The target is the Streptococcus UPF0298 protein FYJ82_02950.

Target sequence: MFEKTERQGIIVYLYYNRDARKLAKYGDVLYHSRKMHYQILYVNKADAPAIADEIARLKFVKSVSLSQLDNINQNFVGNLENF

Starting antibody Fv, with heavy (HC) and light (LC) chains each numbered sequentially: VH: QVQLVQSGAEVKKPGASVKVSCKAFGYTFTDSNLHWVRQAPGQGLEWVGWINPDRGDTNYAQKFQGRVTMTRDTSISTAYMELSRLRSDDTAVYYCARAAGSLSSGDIWGQGTMVTVSS VL: DIQMTQSPSSVSASVGDRVTIACRASESGVITYNWYQQRPGKAPQLLIYAISYLQSGVPSRFSGSGSGTDFTLTINSLQPEDFATYYCQQLFGLIYTFGGGTKLEIK

Co-folded model of the target and the binder:
Amino acid sequence: MFEKTERQGIIVYLYYNRDARKLAKYGDVLYHSRKMHYQILYVNKADAPAIADEIARLKFVKSVSLSQLDNINQNFVGNLENF
Amino acid sequence: QVQLVQSGAEVKKPGASVKVSCKAFGYTFTDSNLHWVRQAPGQGLEWVGWINPDRGDTNYAQKFQGRVTMTRDTSISTAYMELSRLRSDDTAVYYCARAAGSLSSGDIWGQGTMVTVSS
Amino acid sequence: DIQMTQSPSSVSASVGDRVTIACRASESGVITYNWYQQRPGKAPQLLIYAISYLQSGVPSRFSGSGSGTDFTLTINSLQPEDFATYYCQQLFGLIYTFGGGTKLEIK
Repeated sequence: MFEKTERQGIIVYLYYNRDARKLAKYGDVLYHSRKMHYQILYVNKADAPAIADEIARLKFVKSVSLSQLDNINQNFVGNLENF
Repeated sequence: QVQLVQSGAEVKKPGASVKVSCKAFGYTFTDSNLHWVRQAPGQGLEWVGWINPDRGDTNYAQKFQGRVTMTRDTSISTAYMELSRLRSDDTAVYYCARAAGSLSSGDIWGQGTMVTVSS
Repeated sequence: DIQMTQSPSSVSASVGDRVTIACRASESGVITYNWYQQRPGKAPQLLIYAISYLQSGVPSRFSGSGSGTDFTLTINSLQPEDFATYYCQQLFGLIYTFGGGTKLEIK
């Protein structure tokens, strides 16, 4: 009897949209802004720092940050699109 | 051991420019972003910007846009921050700091470089 | 652009006390936070990253929490070495912003 653990959003800023597909192995894809060149992944919170560090070493990744799921809303997505 | 070593103190007049260096030791320089943070005497910390040493791209705080340039020389594992058109309120200690992966602006900090701007 | 306030600007406490320091964002849904300690005359040191993750080597009496717009650093059982200035740091997109700082002083 296992239930889902606490989850964490990972925001991945990309140099090129075409590389977004290479991130699917790291977690569930929540959103991909093709205009603003970022993808949001959803992972187990305990795993998030290690996954983020691994993703950050990828040559096609510009930057990575972590956010709580409640910080991934319409205002949050809209603000990211202004980059 | 991992460390960042900065250039020495500078005294400048208003209107001049300053270039501070930050040399990395004990890790692969191109694996982590490098941040610049300043602190005016008796004041709080202020983020200036970061550079990706591998690609050379940067992001600056809005306040410094147009006055700051961050560069690096990967052959000597050294980053630079140049601030132009100096004013007296640019007087501060300037730190470089290595990101802890992509998640923070500093798990390892340089010793700081005092820049004094006085007429 | 997202604004941030850190409070209080100073706090006076005794060894053994529990201390809480807060940062508040002007908008929800965007923000992660780091926390730094700075002892007088020293460079800052990272304590907490991404709201609640403890940096390696940091004592477990330090903890971070928060959601929405309200984020806190808690020090349980204050020690003599904890008297320092504490800064939150907000990450929004590719941009970082420090809070104004909280000076923790011995009572």

All structures and outcomes here are computed predictions, assessed at the binding interface, rather than measurements.

## Mutant 1

Which better describes the mutant with L to T at HC position 103: a stronger predicted binder than the starting design, or a weaker one?

A far stronger one, as modelled. The leucine rests against target P49, A52, S65 and L66, whereas threonine makes no lasting contact. The antibody shifts, giving up contacts from HC S102, LC L91 and LC T32 to the target's V64–L66 strand. In exchange, HC D31 meets target R57, HC R55 hydrogen-bonds to the target K59 backbone, and the HC G101 backbone bonds to target D53. The smaller side chain probably lets the heavy chain settle into a better position. This becomes the working design.

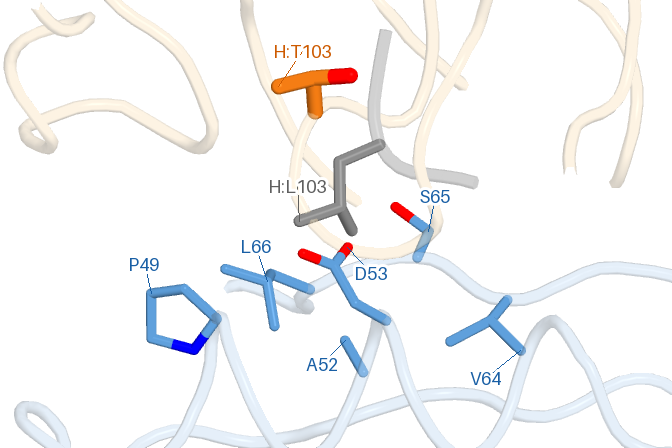
L to T at HC 103 near target P49, A52, S65 and L66, with the old side chain gray, the new one orange and target residues blue. These views use one predicted model apiece and draw its polar contacts as dashes; the description keeps to bonds found in a majority of the models.

## Mutant 2

If Y to F were made at LC position 49, would predicted binding suffer?

Yes, it is expected to. This framework residue keeps its contact with target L66 and adds target P49, but HC D54 stops packing against target K59. Removing the hydroxyl may alter how the antibody sits, though the local contacts do not explain the decline. Tyrosine stays.

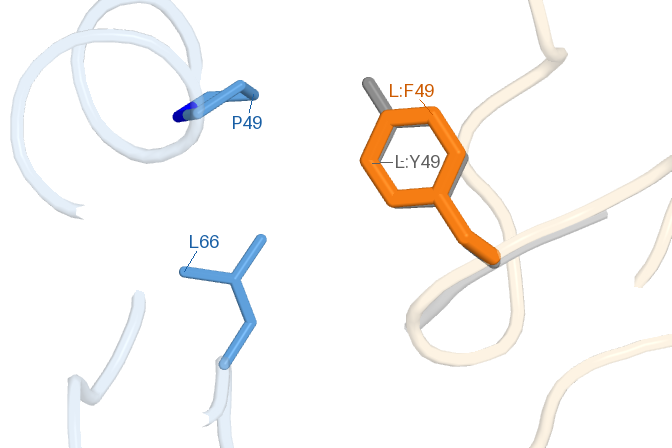
Y to F at LC 49, beside target P49 and L66.

## Mutant 3

Do N to D at HC position 52 and D to Y at HC position 54 make a weaker predicted binder?

No, a stronger one is predicted. HC 52 keeps its hydrogen bond to target Y15, although HC D57 loses its own. HC Y54 still lies against target K59 but cannot form the aspartate's salt bridge. That lysine instead pairs with HC D31 and hydrogen-bonds to the HC T30 backbone. This arrangement may hold it better, but neither substitution can be credited alone. Both enter the working design.

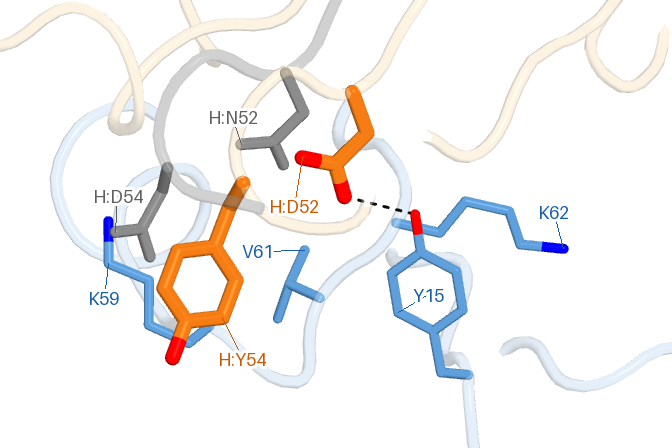
N to D at HC 52 and D to Y at HC 54, with target Y15 and K59.

## Mutant 4

Is the mutant with G to S at HC position 101 a weaker or stronger partner for the target?

Far weaker, the prediction suggests. Glycine bonds to target D53 through its backbone, while serine uses its side chain. LC T32 regains a bond to the target L66 backbone, but the bonds from HC T30 to target K59 and HC S104 to target S65 disappear. Even a small side chain may disturb the loop's fit against the target helix. Glycine stays.

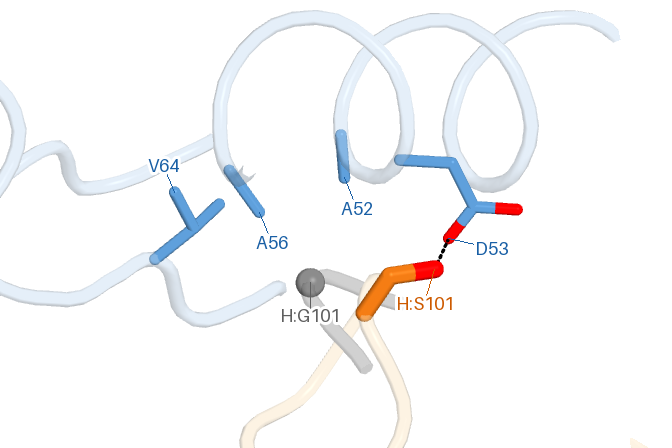
G to S at HC 101, near target A52, D53 and A56.

## Mutant 5

Might S to F at HC position 102, with Y to V at LC position 96, weaken predicted binding?

Yes, the predicted loss is large, and no reliable bound arrangement emerges. In the working design, HC S102 touches target P49 and bonds to target D53 through both backbone and hydroxyl, while LC Y96 only grazes target S63 and S65. Replacing that hydroxyl with a bulky ring is a plausible cause, though it is not isolated. Neither substitution is kept.

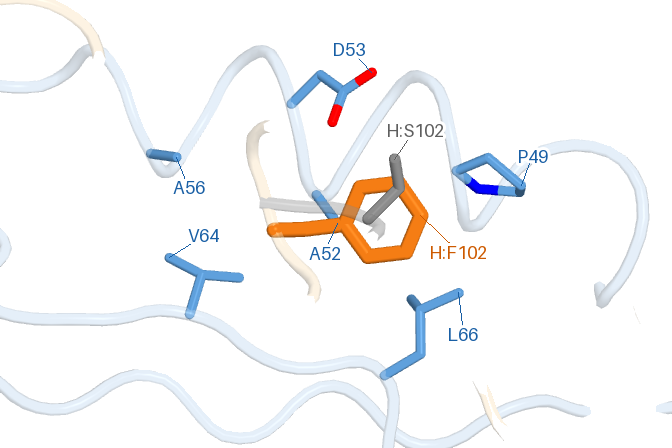
S to F at HC 102, laid onto the earlier design's pose, near target P49 and D53.

## Mutant 6

Which better describes the mutant with G to V at HC position 101: stronger than the working design, or weaker?

Far weaker, by prediction, and the antibody cannot be placed with confidence. Glycine brings its backbone within bonding distance of target D53. Since both polar serine and nonpolar valine fare badly, the likely requirement is minimal size or glycine's backbone freedom. Valine is dropped.

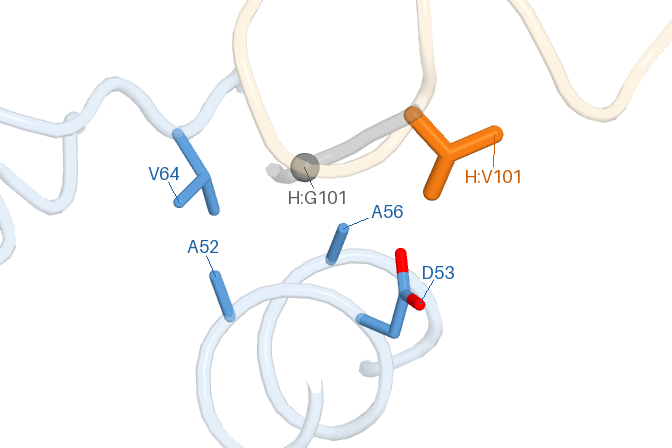
G to V at HC 101, near target A52, D53 and A56.

## Mutant 7

If Y to D at HC position 54 and Y to Q at LC position 53 were made, would binding suffer?

Yes, predicted binding suffers greatly, leaving no dependable model of the complex. HC Y54 normally lies against target K59. LC Y53 bonds to target Q8 and spreads over target K45, P49 and L66, a surface that flexible, polar glutamine would probably cover poorly. Restoring HC D54 also puts a negative charge near HC D52. Either could matter, and both tyrosines stay.

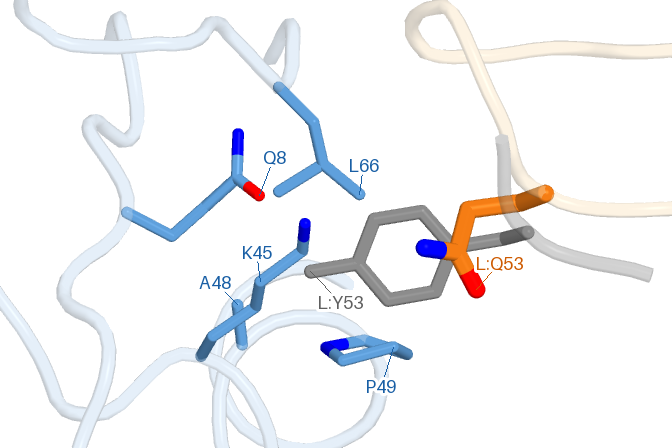
Y to Q at LC 53, with target Q8, K45, P49 and L66.

## Mutant 8

Do R to I at HC position 55 and G to V at LC position 93 make this a weaker binder?

Yes, much weaker as computed. Isoleucine preserves the packing against target Y15 but loses the arginine's bond to the target K59 backbone. LC V93 merely brushes target Y13, as glycine does, along with target M36. The bonds from HC T30 to target K59 and HC S104 to target S65 also go, while LC T32 bonds to target L66. Poorer anchoring of the lysine may contribute. The pair is discarded.

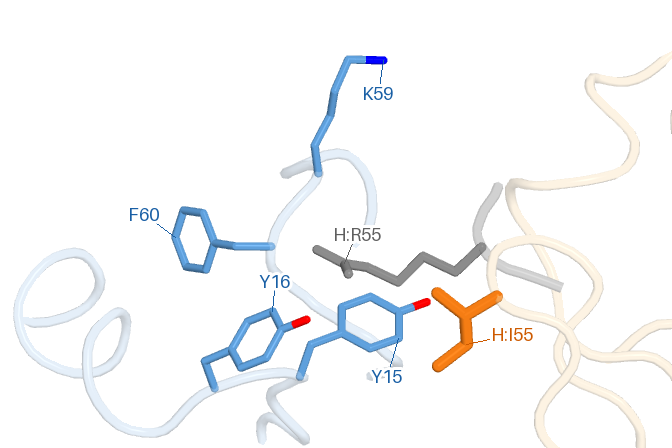
R to I at HC 55, beside target Y15 and K59.

## Mutant 9

Is the mutant with D to G at HC position 31 a weaker or stronger partner?

Weaker, it appears from the prediction. The aspartate rests against target R57 and forms a salt bridge with target K59, whereas glycine only skims target A56 and R57. HC T30 also loses its bond to the lysine, and a regained bond from LC T32 to target L66 does not compensate. This basic patch seems to favor an acidic partner, and aspartate stays.

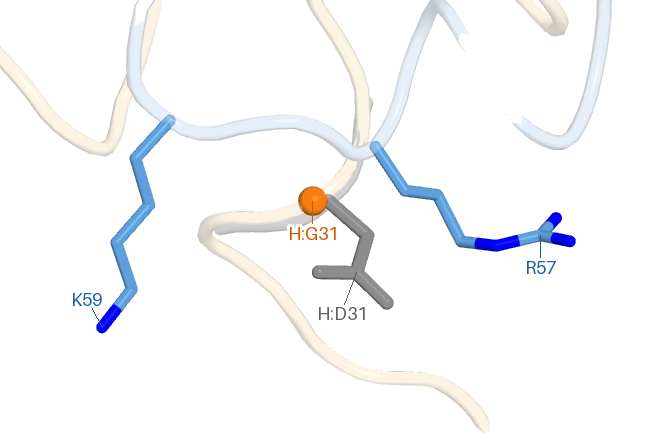
D to G at HC 31, with target R57 and K59.

## Mutant 10

Might Y to Q at LC position 53, with F to V at LC position 92, weaken binding?

Yes, a far weaker binder is predicted, with no trustworthy placement. LC F92 has no persistent target contact in the working design, while LC Y53 reaches target Q8, K45, P49 and L66. Suspicion falls on losing the tyrosine ring, as in mutant 7, although neither mutant tests that alone. The working design is unchanged.

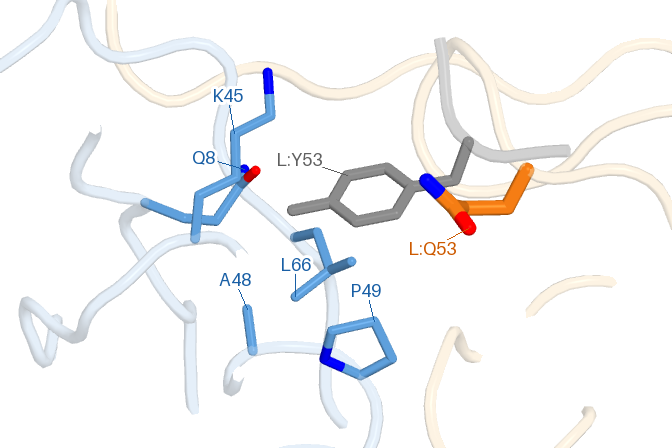
Y to Q at LC 53, near target Q8, K45, P49 and L66.

## Mutant 11

Which better describes the mutant with N to S at HC position 33 and G to F at HC position 101: stronger or weaker?

Much weaker, as predicted, and its bound position is uncertain. HC N33 normally bonds to the target K62 backbone, which the shorter serine may not reach. Phenylalanine adds bulk where HC G101 approaches target D53. Crowding would fit mutants 4 and 6, but the share due to HC 33 is unknown. Neither is kept.

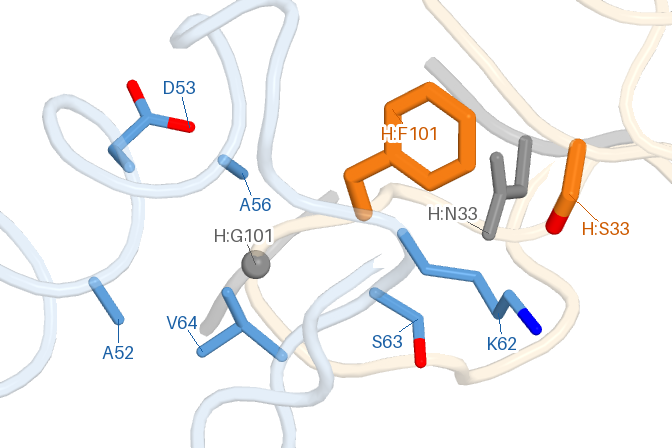
G to F at HC 101 and N to S at HC 33, with target D53 and K62.

## Mutant 12

If Y to E at HC position 54 and L to F at LC position 94 were made, would binding suffer?

Yes, modelled binding suffers severely, and no convincing complex results. The original residues pack against target K59 and Y13, respectively. Glutamate might seem a natural partner for lysine, but HC D31 already fills that role, and another acid could be repelled. The larger ring at LC 94 could also contribute. Both are dropped.

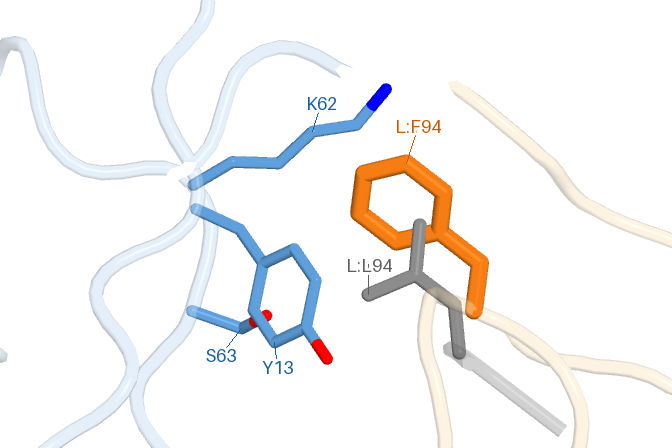
L to F at LC 94, near target Y13, K62 and S63.

## Mutant 13

Do S to L at HC position 102 and I to H at LC position 31 make a weaker binder?

Yes, far weaker in the prediction, with no reliable pose. Like phenylalanine, leucine lacks the hydroxyl that HC S102 offers target D53. Histidine meanwhile puts a polar ring in place of LC I31, which nestles against target I11 and S67 and bonds backbone to backbone with target Q68. Either substitution could be responsible, and neither is retained.

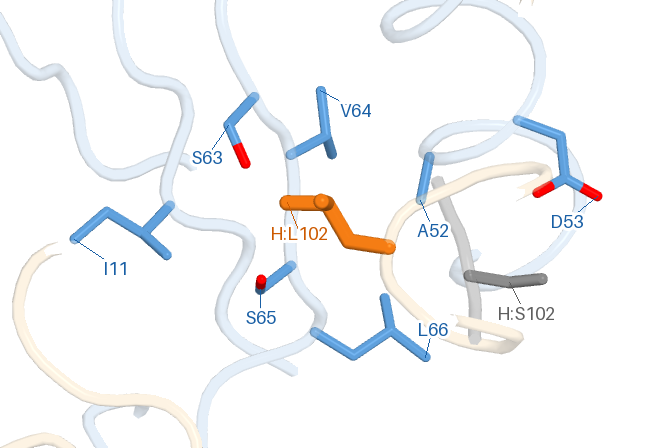
S to L at HC 102, laid onto the earlier design's pose, near target A52, D53 and V64.

## Mutant 14

Is the mutant with Y to L at HC position 54 and L to D at LC position 94 a weaker or stronger partner?

Far weaker, as computed, and its placement is unresolved. It removes the ring beside target K59 and introduces a charge where leucine meets target Y13. Burying an unpaired charge is usually costly, but every replacement of HC Y54 so far also accompanies a large decline, so the cause remains ambiguous. Both are set aside.

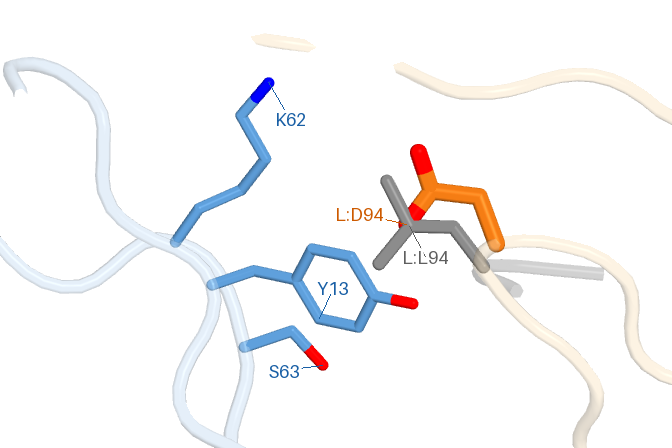
L to D at LC 94, laid onto the earlier design's pose, near target Y13 and K62.

## Mutant 15

Might F to I at LC position 92 make this a weaker binder?

No, predicted binding is roughly equivalent. Neither side chain holds a steady contact, although the phenylalanine touches target F83 in the starting design. LC T32 regains its bond to the target L66 backbone without evident benefit. LC 92 seems peripheral in the present pose, and the working design keeps phenylalanine.

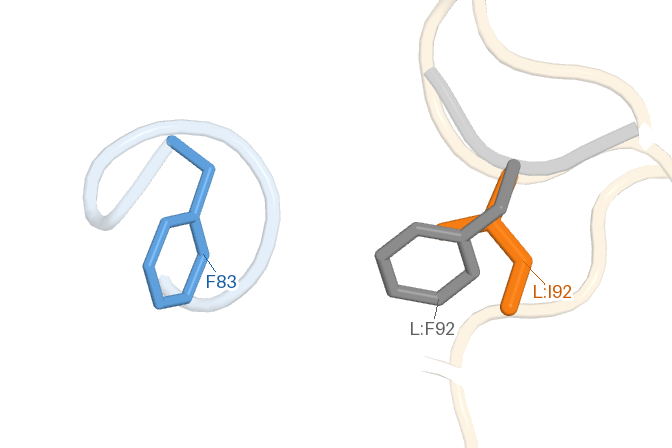
F to I at LC 92, with target F83.

## Mutant 16

Which better describes the mutant with L to Q at LC position 91 and L to F at LC position 94: stronger or weaker?

A weaker predicted binder. Glutamine turns a glancing contact with target S65 into a hydrogen bond, phenylalanine reaches target K62 as well as Y13, and LC T32 bonds to target L66. However, HC S104 loses its bond to target S65, so glutamine may simply displace an existing partner. The contacts do not fully explain the decline. Both leucines stay.

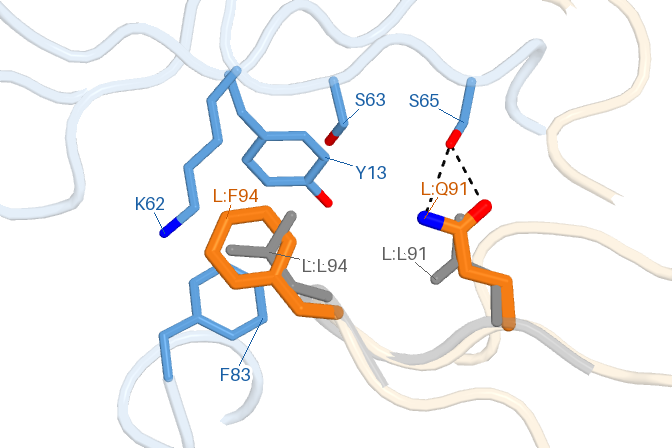
L to Q at LC 91 and L to F at LC 94, with target Y13, K62 and S65.

## Mutant 17

If R to W at HC position 55 and V to H at LC position 30 were made, would binding suffer?

No, it is expected to hold about steady. Tryptophan retains both the packing against target Y15 and the bond to the target K59 backbone; unlike isoleucine, its side chain can donate a hydrogen bond. LC 30 trades a backbone bond to target Q68 for packing against target I11 and F76, while LC I31 loses its packing against target I11 and S67. HC S104 switches its bond from target S65 to V64, and LC T32 bonds to target L66. The exchanges seem to cancel, and the pair is not adopted.

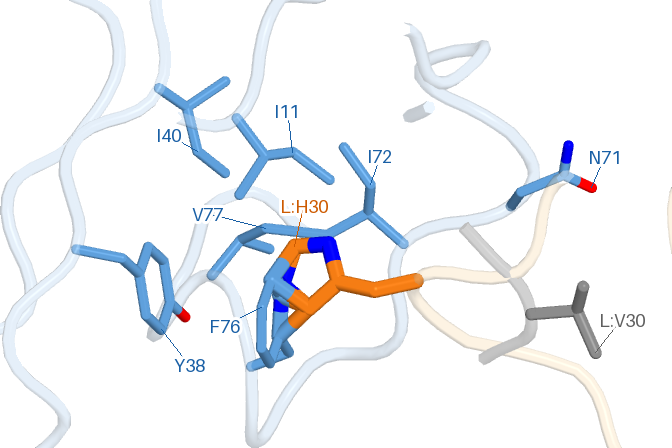
V to H at LC 30, near target I11 and F76.

## Mutant 18

Do Y to F at LC position 53 and Y to T at LC position 96 make a weaker binder?

No, predicted binding is essentially unchanged. Phenylalanine loses target Q8 but still covers target K45, P49 and L66, suggesting that the ring matters more than the hydroxyl. Threonine gives up only faint contacts with target S63 and S65. Elsewhere, LC V30 and I31 lose their bonds to target Q68, perhaps offset by new bonds to target V64 and S67 and packing against target K62. Neither substitution is carried forward.

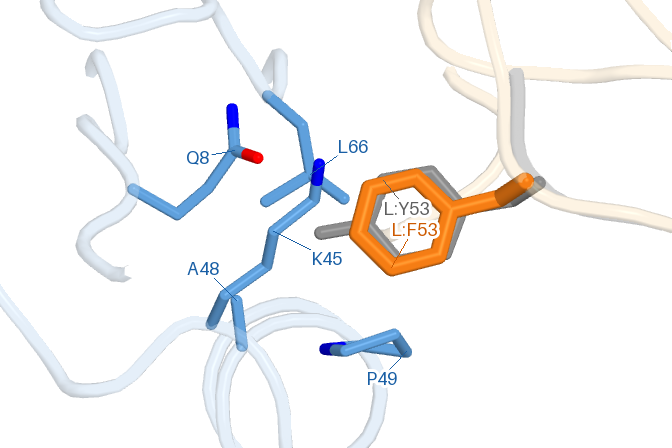
Y to F at LC 53, with target Q8, K45, P49 and L66.

## What the predictions favor

The best design overall is mutant 3, carrying N to D at HC position 52, D to Y at HC position 54 and L to T at HC position 103. It is predicted to bind far better than the start, with moderate confidence in the modelled interface.

Final sequence: VH: QVQLVQSGAEVKKPGASVKVSCKAFGYTFTDSNLHWVRQAPGQGLEWVGWIDPYRGDTNYAQKFQGRVTMTRDTSISTAYMELSRLRSDDTAVYYCARAAGSTSSGDIWGQGTMVTVSS VL: DIQMTQSPSSVSASVGDRVTIACRASESGVITYNWYQQRPGKAPQLLIYAISYLQSGVPSRFSGSGSGTDFTLTINSLQPEDFATYYCQQLFGLIYTFGGGTKLEIK

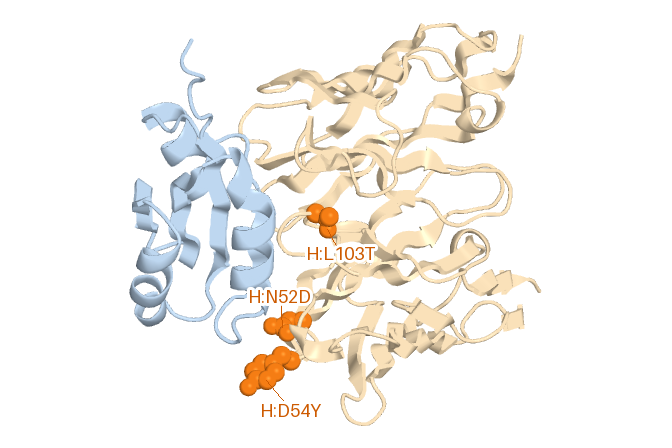
The final complex, with the target pale blue, the binder pale orange and side chains that differ from the start as orange spheres.

Beside target D53, the predictions favor a compact loop: glycine at HC 101, probably a small hydrogen-bonding residue at HC 102, and threonine over leucine at HC 103. Around target K59 and Y15, they favor an acid at HC 31, the pairing of HC D52 with Y54, and a side chain at HC 55 that both packs and donates a hydrogen bond. On the light chain, they favor tyrosine at LC 49 and, judging from paired substitutions, an aromatic ring at LC 53 over target K45, P49 and L66, with leucine at LC 94 against target Y13.

They argue against adding a side chain at HC 101 or removing the acid at HC 31 and, less directly, against bulk at HC 102, replacing HC Y54, or a charge or larger ring at LC 94. Extra local contacts bring no assured gain, and this target appears to favor side chains that preserve the heavy chain's hydrogen bonds to target D53 and K59.